Side-chain swaps in a minibinder against a Paenibacillus MarR family regulator

The target is a MarR family winged helix-turn-helix transcriptional regulator from Paenibacillus, or possibly one domain of it, and the starting design is a helical minibinder of 94 residues. Every structure and every outcome described here is a computational prediction, not a measurement.

Target sequence: MKLSLTFNPQQLIQRYMSAQSTVMKQLFQQLDQSTPNMMTPEQFQTICIIYDHGTCTPTCLADTLMVGKSSVTAIVSRLAGRGLVERTRDDSDRRQVYLSLTETGQETYQQMSAKVQAIVSSYLTYFQEEEIESFISKFERLAKLMVEGSDTR

Starting design: DDDDDSDELTAREAAAVLQFMLFMDFQFLAAAASGDPSSALSAFSKFMRFTTLIEKALRDPSRRRKLIRVIRRYFRNGDFDFERLLRDLRRIVR

Structure prediction before any mutation:
């Protein structure tokens, strides 16, 4: 079956990106409102990056956030001062520092993650089940096409 | 590259970008709705970073073609390492 697009594809991308940006900004604002106002976006992302890696070096964090090392130092110092992040030195290389979440940092992560899940779930109630399934089914079609395409190697 | 120096994406390239964005949105929705609370925040953080990088890459015409090359490589290799993808996107916008 051959698809014929009647819309300007670049305008479609712009509409999609605008909606996606709005969703991102609104999720962050609602998460921030439901938590005592204590997190900048960089602090929030830093906690998540450390959680995802288990431990993280300042260099890894700088690269991931696309910020300079002095900014990482400032971000980590603030989170450490709040008891959320800790530094551990490598026994074999004292110049190597690893960043990990404290017990309080882990708890903060879990509380924020539960709030994100609740926020997303509440917005899903605005859509009919068929609308949600249609959205997911388009992604499933892509995954199937990608698997079938890999067989042509 | 059939459209060297063009500021516009071809219909095929635009479809690839939209399909890729839909893929990434599904990853976020799946993680957020999965019933494992610890996954939702990680997915949201990755979604925030991904959205920012794609927006920056699409805003500059010279970066749009680099974005298409990264997307095509991602699909061609069949390797869905999200951290590697984010790293490649960062290199486009630096």
């Amino acid at each position: 079956m051959k698809l014929s697009l009647t819309f300007n594809p670049q305008q479609l991308i712009q509409r999609y990106m605008s909606a996606q940006s709005t969703v991102m900004k609104q999720l962050f604002q609602q998460l921030d409102q439901s938590t005592p106002n204590m997190m900048t976006p960089e602090q929030f992302q830093t906690i998540c990056i450390i959680y995802d890696h288990g431990t993280c070096t300042p260099t890894c964090l700088a690269d991931t956030l696309m910020v300079g090392k002095s900014s990482v130092t400032a971000i980590v110092s603030r989170l450490a001062g709040r008891g959320l992040v800790e530094r551990t030195r490598d026994d074999s290389d004292r110049r190597q520092v690893y960043l990990s979440l404290t017990e309080t940092g882990q708890e903060t992560y879990q509380q924020m993650s539960a709030k994100v899940q609740a926020i997303v779930s509440s917005y899903l109630t605005y859509f009919q089940e068929e609308e949600i399934e249609s959205f997911i089914s388009k992604f499933e079609r892509l995954a199937k096409l990608m698997v079938e395409g890999s067989d042509t190697r | 590259d059939d459209d060297d120096d063009s500021d516009e994406l071809t219909a095929r390239e635009a479809a690839a970008v939209l399909q890729f964005m839909l893929f990434m949105d599904f990853q976020f929705l799946a993680a957020a709705a999965s019933g494992d609370p610890s996954s939702a925040l990680s997915a949201f953080s990755k979604f925030m970073r991904f959205t920012t990088l794609i927006e920056k890459a699409l805003r500059d015409p010279s970066r749009r073609r680099k974005l298409i090359r990264v997307i095509r490589r991602y699909f061609r290799n069949g390797d869905f390492d999200f951290e590697r993808l984010l790293r490649d996107l960062r290199r486009i916008v630096r």

The binder's first helix lays Leu18, Met21, Leu22 and Phe26 across a largely hydrophobic surface that includes target Ile13, Tyr16, Met17 and Phe139, while binder Asp25 hydrogen-bonds to target Tyr16 and Gln20. In the second helix, binder Phe44, Phe47 and Met48 gather around target Met24, and the start of that helix makes backbone hydrogen bonds to target Tyr109 and Ser113. The fourth helix and the tail reach target Asp63, Thr64 and Met66.

Each variant carries one or two swaps in the binder and is compared with the incumbent, the best design up to that point.

1. The swap p.Gln27Glu, in the first helix, is predicted to be tolerated. Neither glutamine nor glutamate keeps a steady contact with the target, so the added negative charge probably has little to attract or repel. The starting design remains the incumbent.

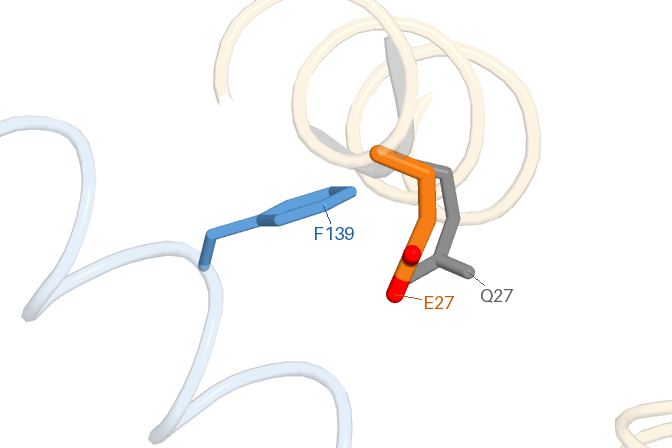
The p.Gln27Glu site and target Phe139, with the old side chain in gray, the new one in orange and the target residue in blue. In every panel, a dashed line is a polar contact in that particular model; the text follows the consensus of the predictions, so the two can differ.

2. Further along that helix, p.Leu29Lys is predicted to be severely damaging. The leucine only grazes target Val120 and Leu124, yet with lysine the complex cannot be modelled with confidence. A charge may be poorly accommodated beside these nonpolar residues, or the leucine may support the binder's own fold. The swap is dropped.

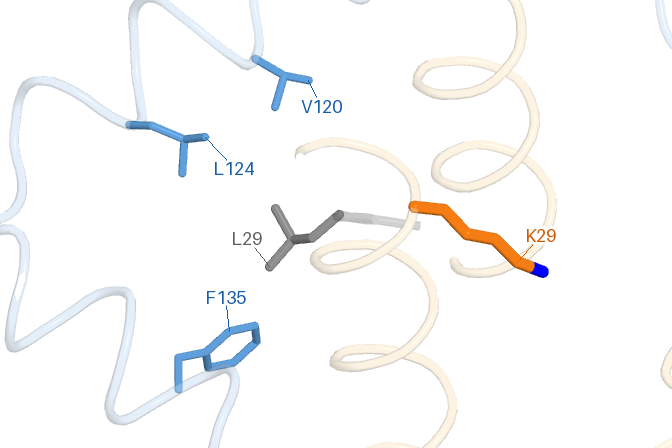
The p.Leu29Lys variant laid onto the earlier design's pose, with target Val120, Leu124 and Phe135.

3. Combining p.Phe44Asn in the second helix with p.Arg94Asp at the tail is predicted to be highly damaging. Binder Phe44 sits among target Met24, Leu27, Phe28, Phe44 and Val116, and binder Arg94 forms a salt bridge with target Asp63. The variant has no reliable pose. A small polar asparagine would leave the hydrophobic pocket underfilled, and aspartate would put one acid near another. Either could be responsible, and neither is kept.

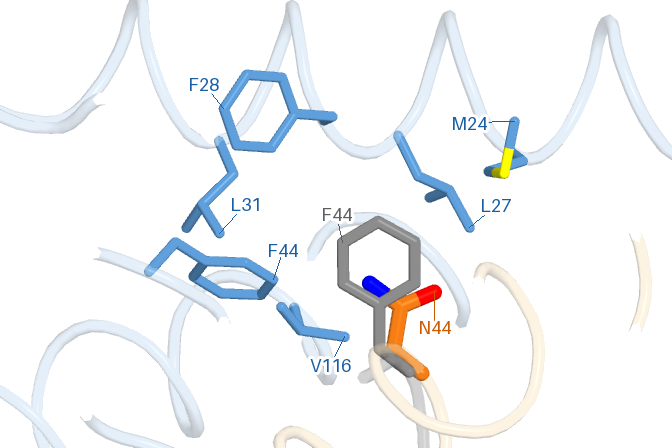
The p.Phe44Asn swap with the variant laid onto the earlier design's pose, showing target Met24, Leu27, Phe28, Leu31, Phe44 and Val116.

4. Early in the first helix, p.Ala14Tyr is predicted to be tolerated. Alanine touches target Pro9, and the larger ring also reaches target Gln10 and Ile13. Binder Ala11 picks up target Pro9 as binder Glu8 loses target Gln10. This edge of the interface seems to have room for bulk without rewarding it, and the incumbent stands.

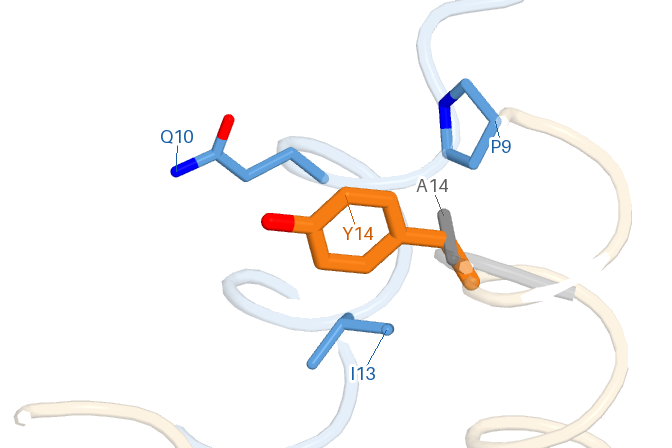
The p.Ala14Tyr swap with target Pro9, Gln10 and Ile13.

5. The neighboring first-helix swaps p.Phe28Leu and p.Leu29Val are together predicted to be damaging. In the incumbent, binder Phe28 rests against target Leu27 and Val120, with binder Leu29 lightly touching target Val120 and Leu124. The variant cannot be placed confidently. Both replacements are nonpolar but smaller, and valine is less suited to helices, so size and shape may matter here as well as hydrophobicity. The pair is discarded.

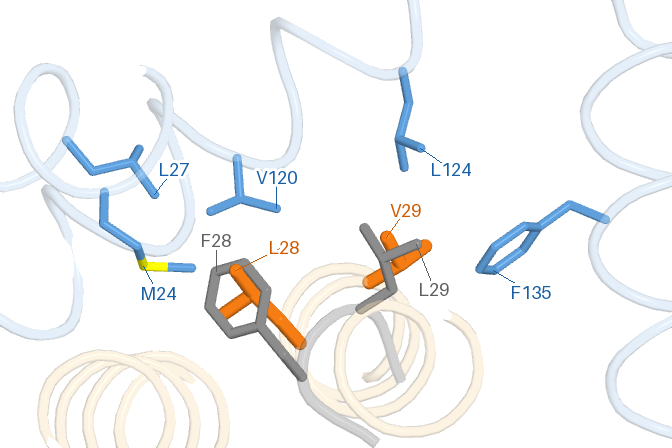
The p.Phe28Leu and p.Leu29Val swaps with target Met24, Leu27, Val120, Leu124 and Phe135.

6. Pairing p.Phe28Leu with p.Ser42Ala, in the second helix, is predicted to be severely damaging. Binder Ser42 hydrogen-bonds to target Asp52 and shares a backbone hydrogen bond with target Tyr109, and alanine lacks a hydroxyl to offer the acid. No dependable pose emerges, and the incumbent stays. Two unsettled variants now share p.Phe28Leu, which casts suspicion on losing the ring, but neither tests that swap alone.

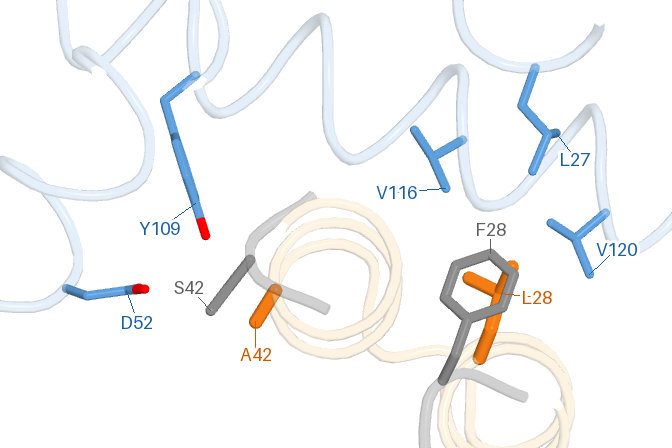
The p.Phe28Leu and p.Ser42Ala swaps with target Leu27, Asp52, Tyr109, Val116 and Val120.

7. The variant with p.Gln19Glu in the first helix and p.Glu55Arg in the second is predicted to be advantageous. Binder Gln19 touches only target Leu142, whereas glutamate also lies against target Phe139 and Ala143. Arginine continues the old glutamate's packing on target Met17. Binder Met21 gains a backbone hydrogen bond with target Tyr16, and binder Asp25 and Pro37 add packing, though binder Leu18 and Ile54 each lose a contact. Neither new charge forms a salt bridge with the target, so a better overall seating may explain the gain. The swaps cannot be credited separately, and both pass into the new incumbent.

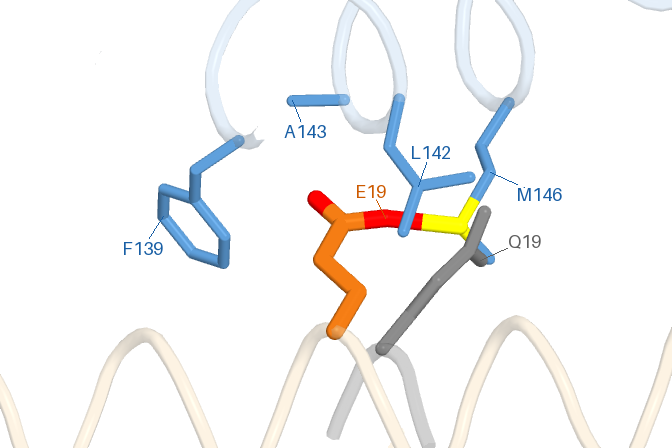
The p.Gln19Glu swap with target Phe139, Leu142, Ala143 and Met146.

8. At the start of the first helix, p.Ala11Gln is predicted to be tolerated. Alanine brushes target Pro9, and glutamine brushes both that residue and target Leu5. Elsewhere binder Phe28 gains target Val120 and binder Thr51 loses target Met24. Such glancing contacts apparently add little, and the swap is not carried forward.

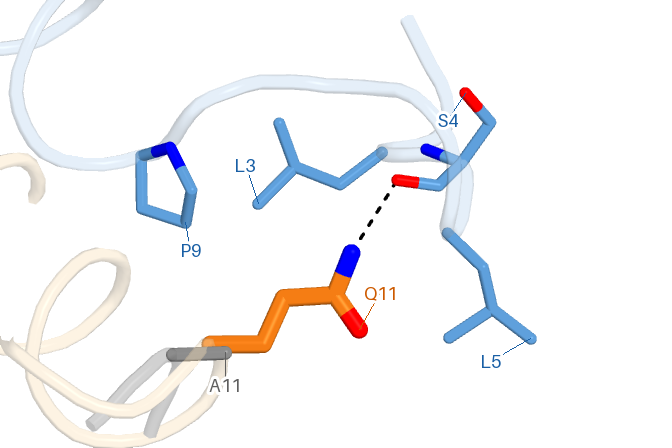
The p.Ala11Gln swap with target Leu3, Ser4, Leu5 and Pro9.

9. In the second helix, p.Arg49Met is predicted to be advantageous. In the incumbent the arginine leans on target Thr64 with no salt bridge. Methionine keeps that contact and adds target Gln45 and Ile49, suggesting that a flexible, uncharged chain suits this patch better. Binder Lys46 also gains a salt bridge with target Asp52, and binder Ala33 gains packing on target Val120 and a backbone hydrogen bond with target Ser121. Binder Thr51 gives up a hydrogen bond to target Gln20. This variant becomes the incumbent.

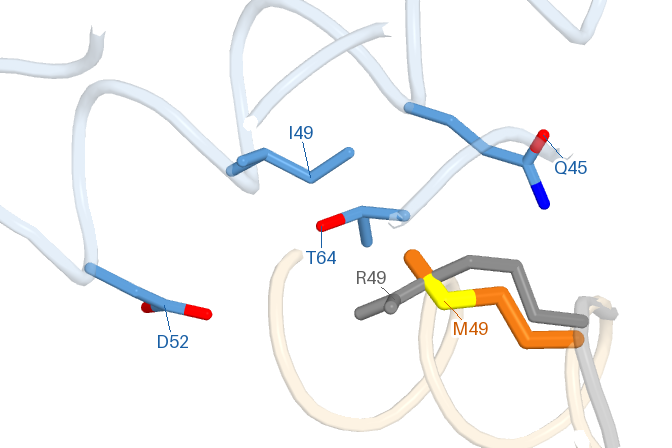
The p.Arg49Met swap with target Gln45, Ile49, Asp52 and Thr64.

10. Making p.Glu19Met in the first helix together with p.Phe47Pro in the second is predicted to be highly damaging. Methionine retains the glutamate's contact with target Leu142 but not with target Phe139. Binder Phe47 covers target Gln20, Val23 and Met24, of which proline reaches only Met24. Nearby, binder Met49 loses target Gln45 and Thr64. Proline cannot donate a backbone hydrogen bond and tends to bend helices, making it the likelier cause, though the pairing leaves this open. Both swaps are dropped.

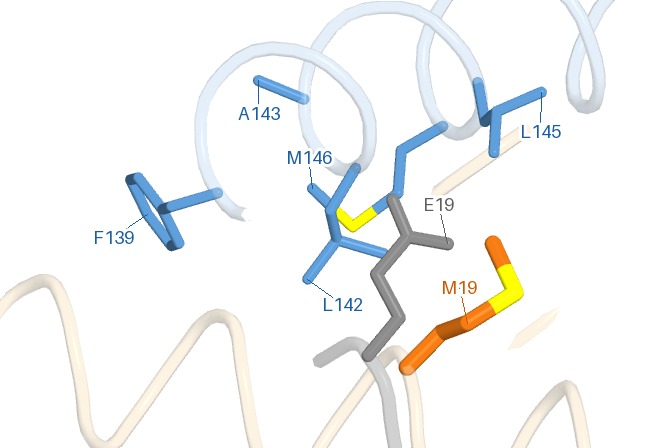
The p.Glu19Met swap with target Phe139, Leu142, Ala143, Leu145 and Met146.

11. Midway along the first helix, p.Met21Leu is predicted to be damaging. Methionine spans target Ile13, Tyr16 and Met17, while the shorter, branched leucine misses Ile13. Binder Ala14 picks up that residue, but binder Asp25 stops packing on target Gln20 and binder Ala33 loses its contacts. The reach and flexibility of methionine probably fit this surface better, and it stays.

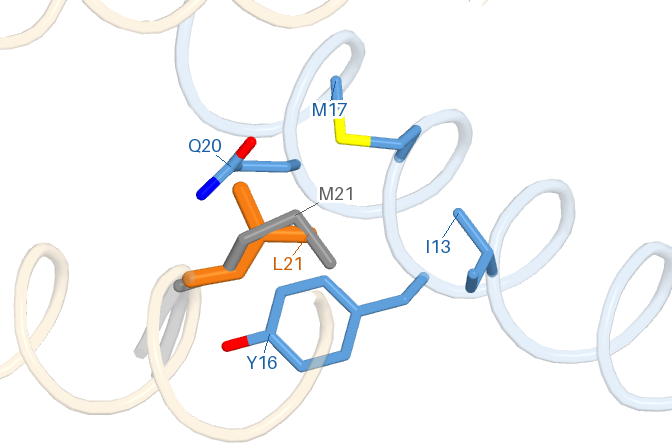
The p.Met21Leu swap with target Ile13, Tyr16, Met17 and Gln20.

12. One turn further on, p.Asp25His is predicted to be damaging. Aspartate hydrogen-bonds to both target Tyr16 and Gln20, whereas histidine keeps only the bond to Tyr16 and merely rests against Gln20. Binder Phe28 and Phe44 gain packing, but the Ala33 contacts disappear. A compact carboxylate seems better able to serve both polar partners, so the incumbent is retained.

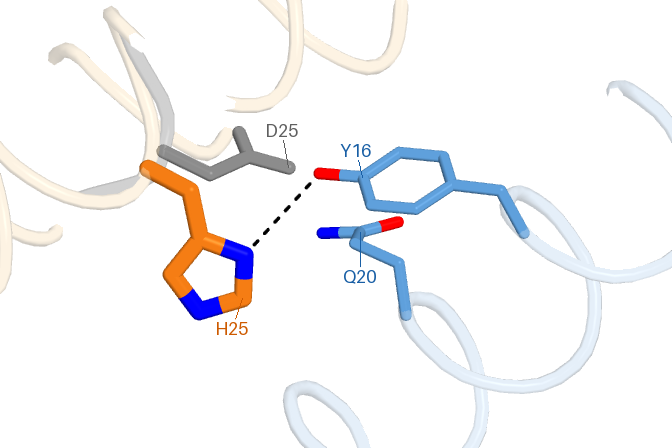
The p.Asp25His swap with target Tyr16 and Gln20.

13. Applied to the current incumbent, p.Ala11Gln is predicted to be damaging. Alanine here packs against target Leu5, and glutamine meets target Pro9 instead. Binder Glu19 loses target Phe139, and binder Ala33 again loses its hold. The local contacts do not clearly explain why a swap tolerated in variant 8 now costs something, but the contrast shows the value of retesting when the background changes. Alanine stays.

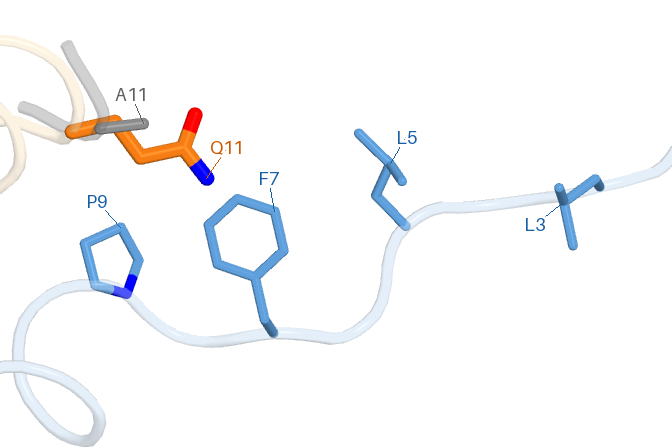
The p.Ala11Gln swap with target Leu3, Leu5, Phe7 and Pro9.

14. Near the end of the first helix, p.Ala32Val is predicted to be severely damaging. Alanine sits lightly against target Val116, Gln117 and Val120. Valine packs on the last two and adds a backbone hydrogen bond with Gln117, but further back, binder Glu19 and Phe23 lose target Phe139 and binder Leu22 loses target Phe135. The branched side chain may wedge the helix out of position, so that more local contact yields a poorer overall fit. The swap is discarded.

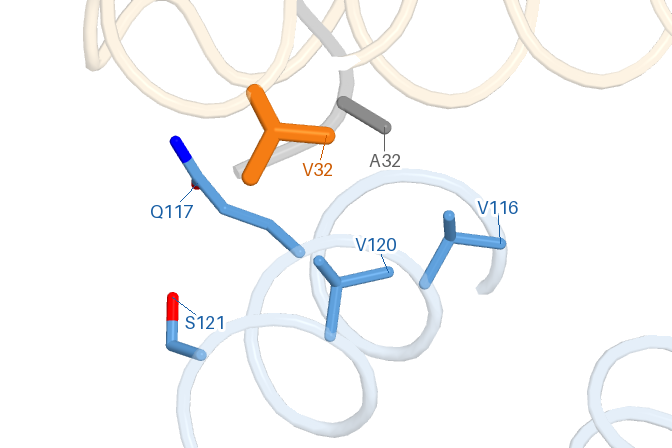
The p.Ala32Val swap with target Val116, Gln117, Val120 and Ser121.

15. Early in the second helix, p.Leu41Ala is predicted to be advantageous. Leucine contacts target Cys48, Tyr109, Met112 and Ser113. Alanine gives up Cys48 and Met112, gains target Phe44 and preserves the backbone hydrogen bond with Ser113. Target Gln45 now meets binder Met48 in place of Met49, and binder Phe23 loses target Phe139. The smaller side chain may relieve crowding and let the helix settle, although the contacts alone do not establish this. The variant becomes the incumbent.

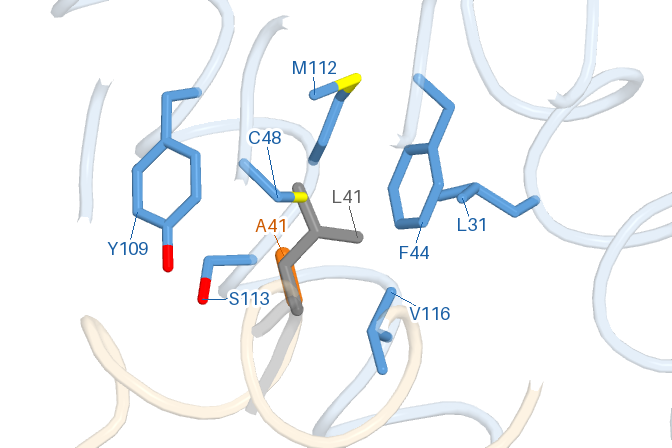
The p.Leu41Ala swap with target Leu31, Phe44, Cys48, Tyr109, Met112, Ser113 and Val116.

The best design overall carries p.Gln19Glu, p.Leu41Ala, p.Arg49Met and p.Glu55Arg. It is predicted to be far better than the starting design, and its interface is modelled with confidence.

Final design: DDDDDSDELTAREAAAVLEFMLFMDFQFLAAAASGDPSSAASAFSKFMMFTTLIRKALRDPSRRRKLIRVIRRYFRNGDFDFERLLRDLRRIVR

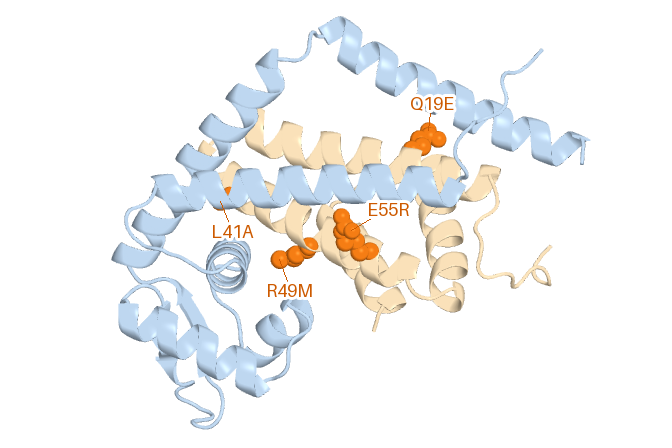
The whole final complex, with the target in pale blue, the binder in pale orange and the side chains that differ from the start as orange spheres.

Against this target, the predictions favor two helices presenting well-fitted nonpolar side chains, with a few polar anchors. In the binder's first helix, they favor flexible Met21 against target Tyr16 and Met17, Asp25 bonding to target Tyr16 and Gln20, and Leu29 near target Val120. In the second, binder Phe44, Phe47 and Met48 cover the hydrophobic surface around target Met24, Leu27 and Phe28, and uncharged Met49 suits target Ile49 and Thr64. Binder Ser42 and Lys46 give target Asp52 polar partners. The case for keeping binder Phe28, Ser42, Phe44 and Phe47, and for adopting Glu19 and Arg55, rests on paired swaps, so their individual worth is less certain.

The predictions also favor alanine at binder positions 32 and 41, where the helices approach target Val120 and Ser113, and in the later background at position 11. Positions 14 and 27 accept the swaps tried without benefit. The changes to avoid are lysine at 29, branched bulk at 32, leucine at 21, histidine at 25 and, probably, proline within the second helix or the loss of the interface's aromatic rings.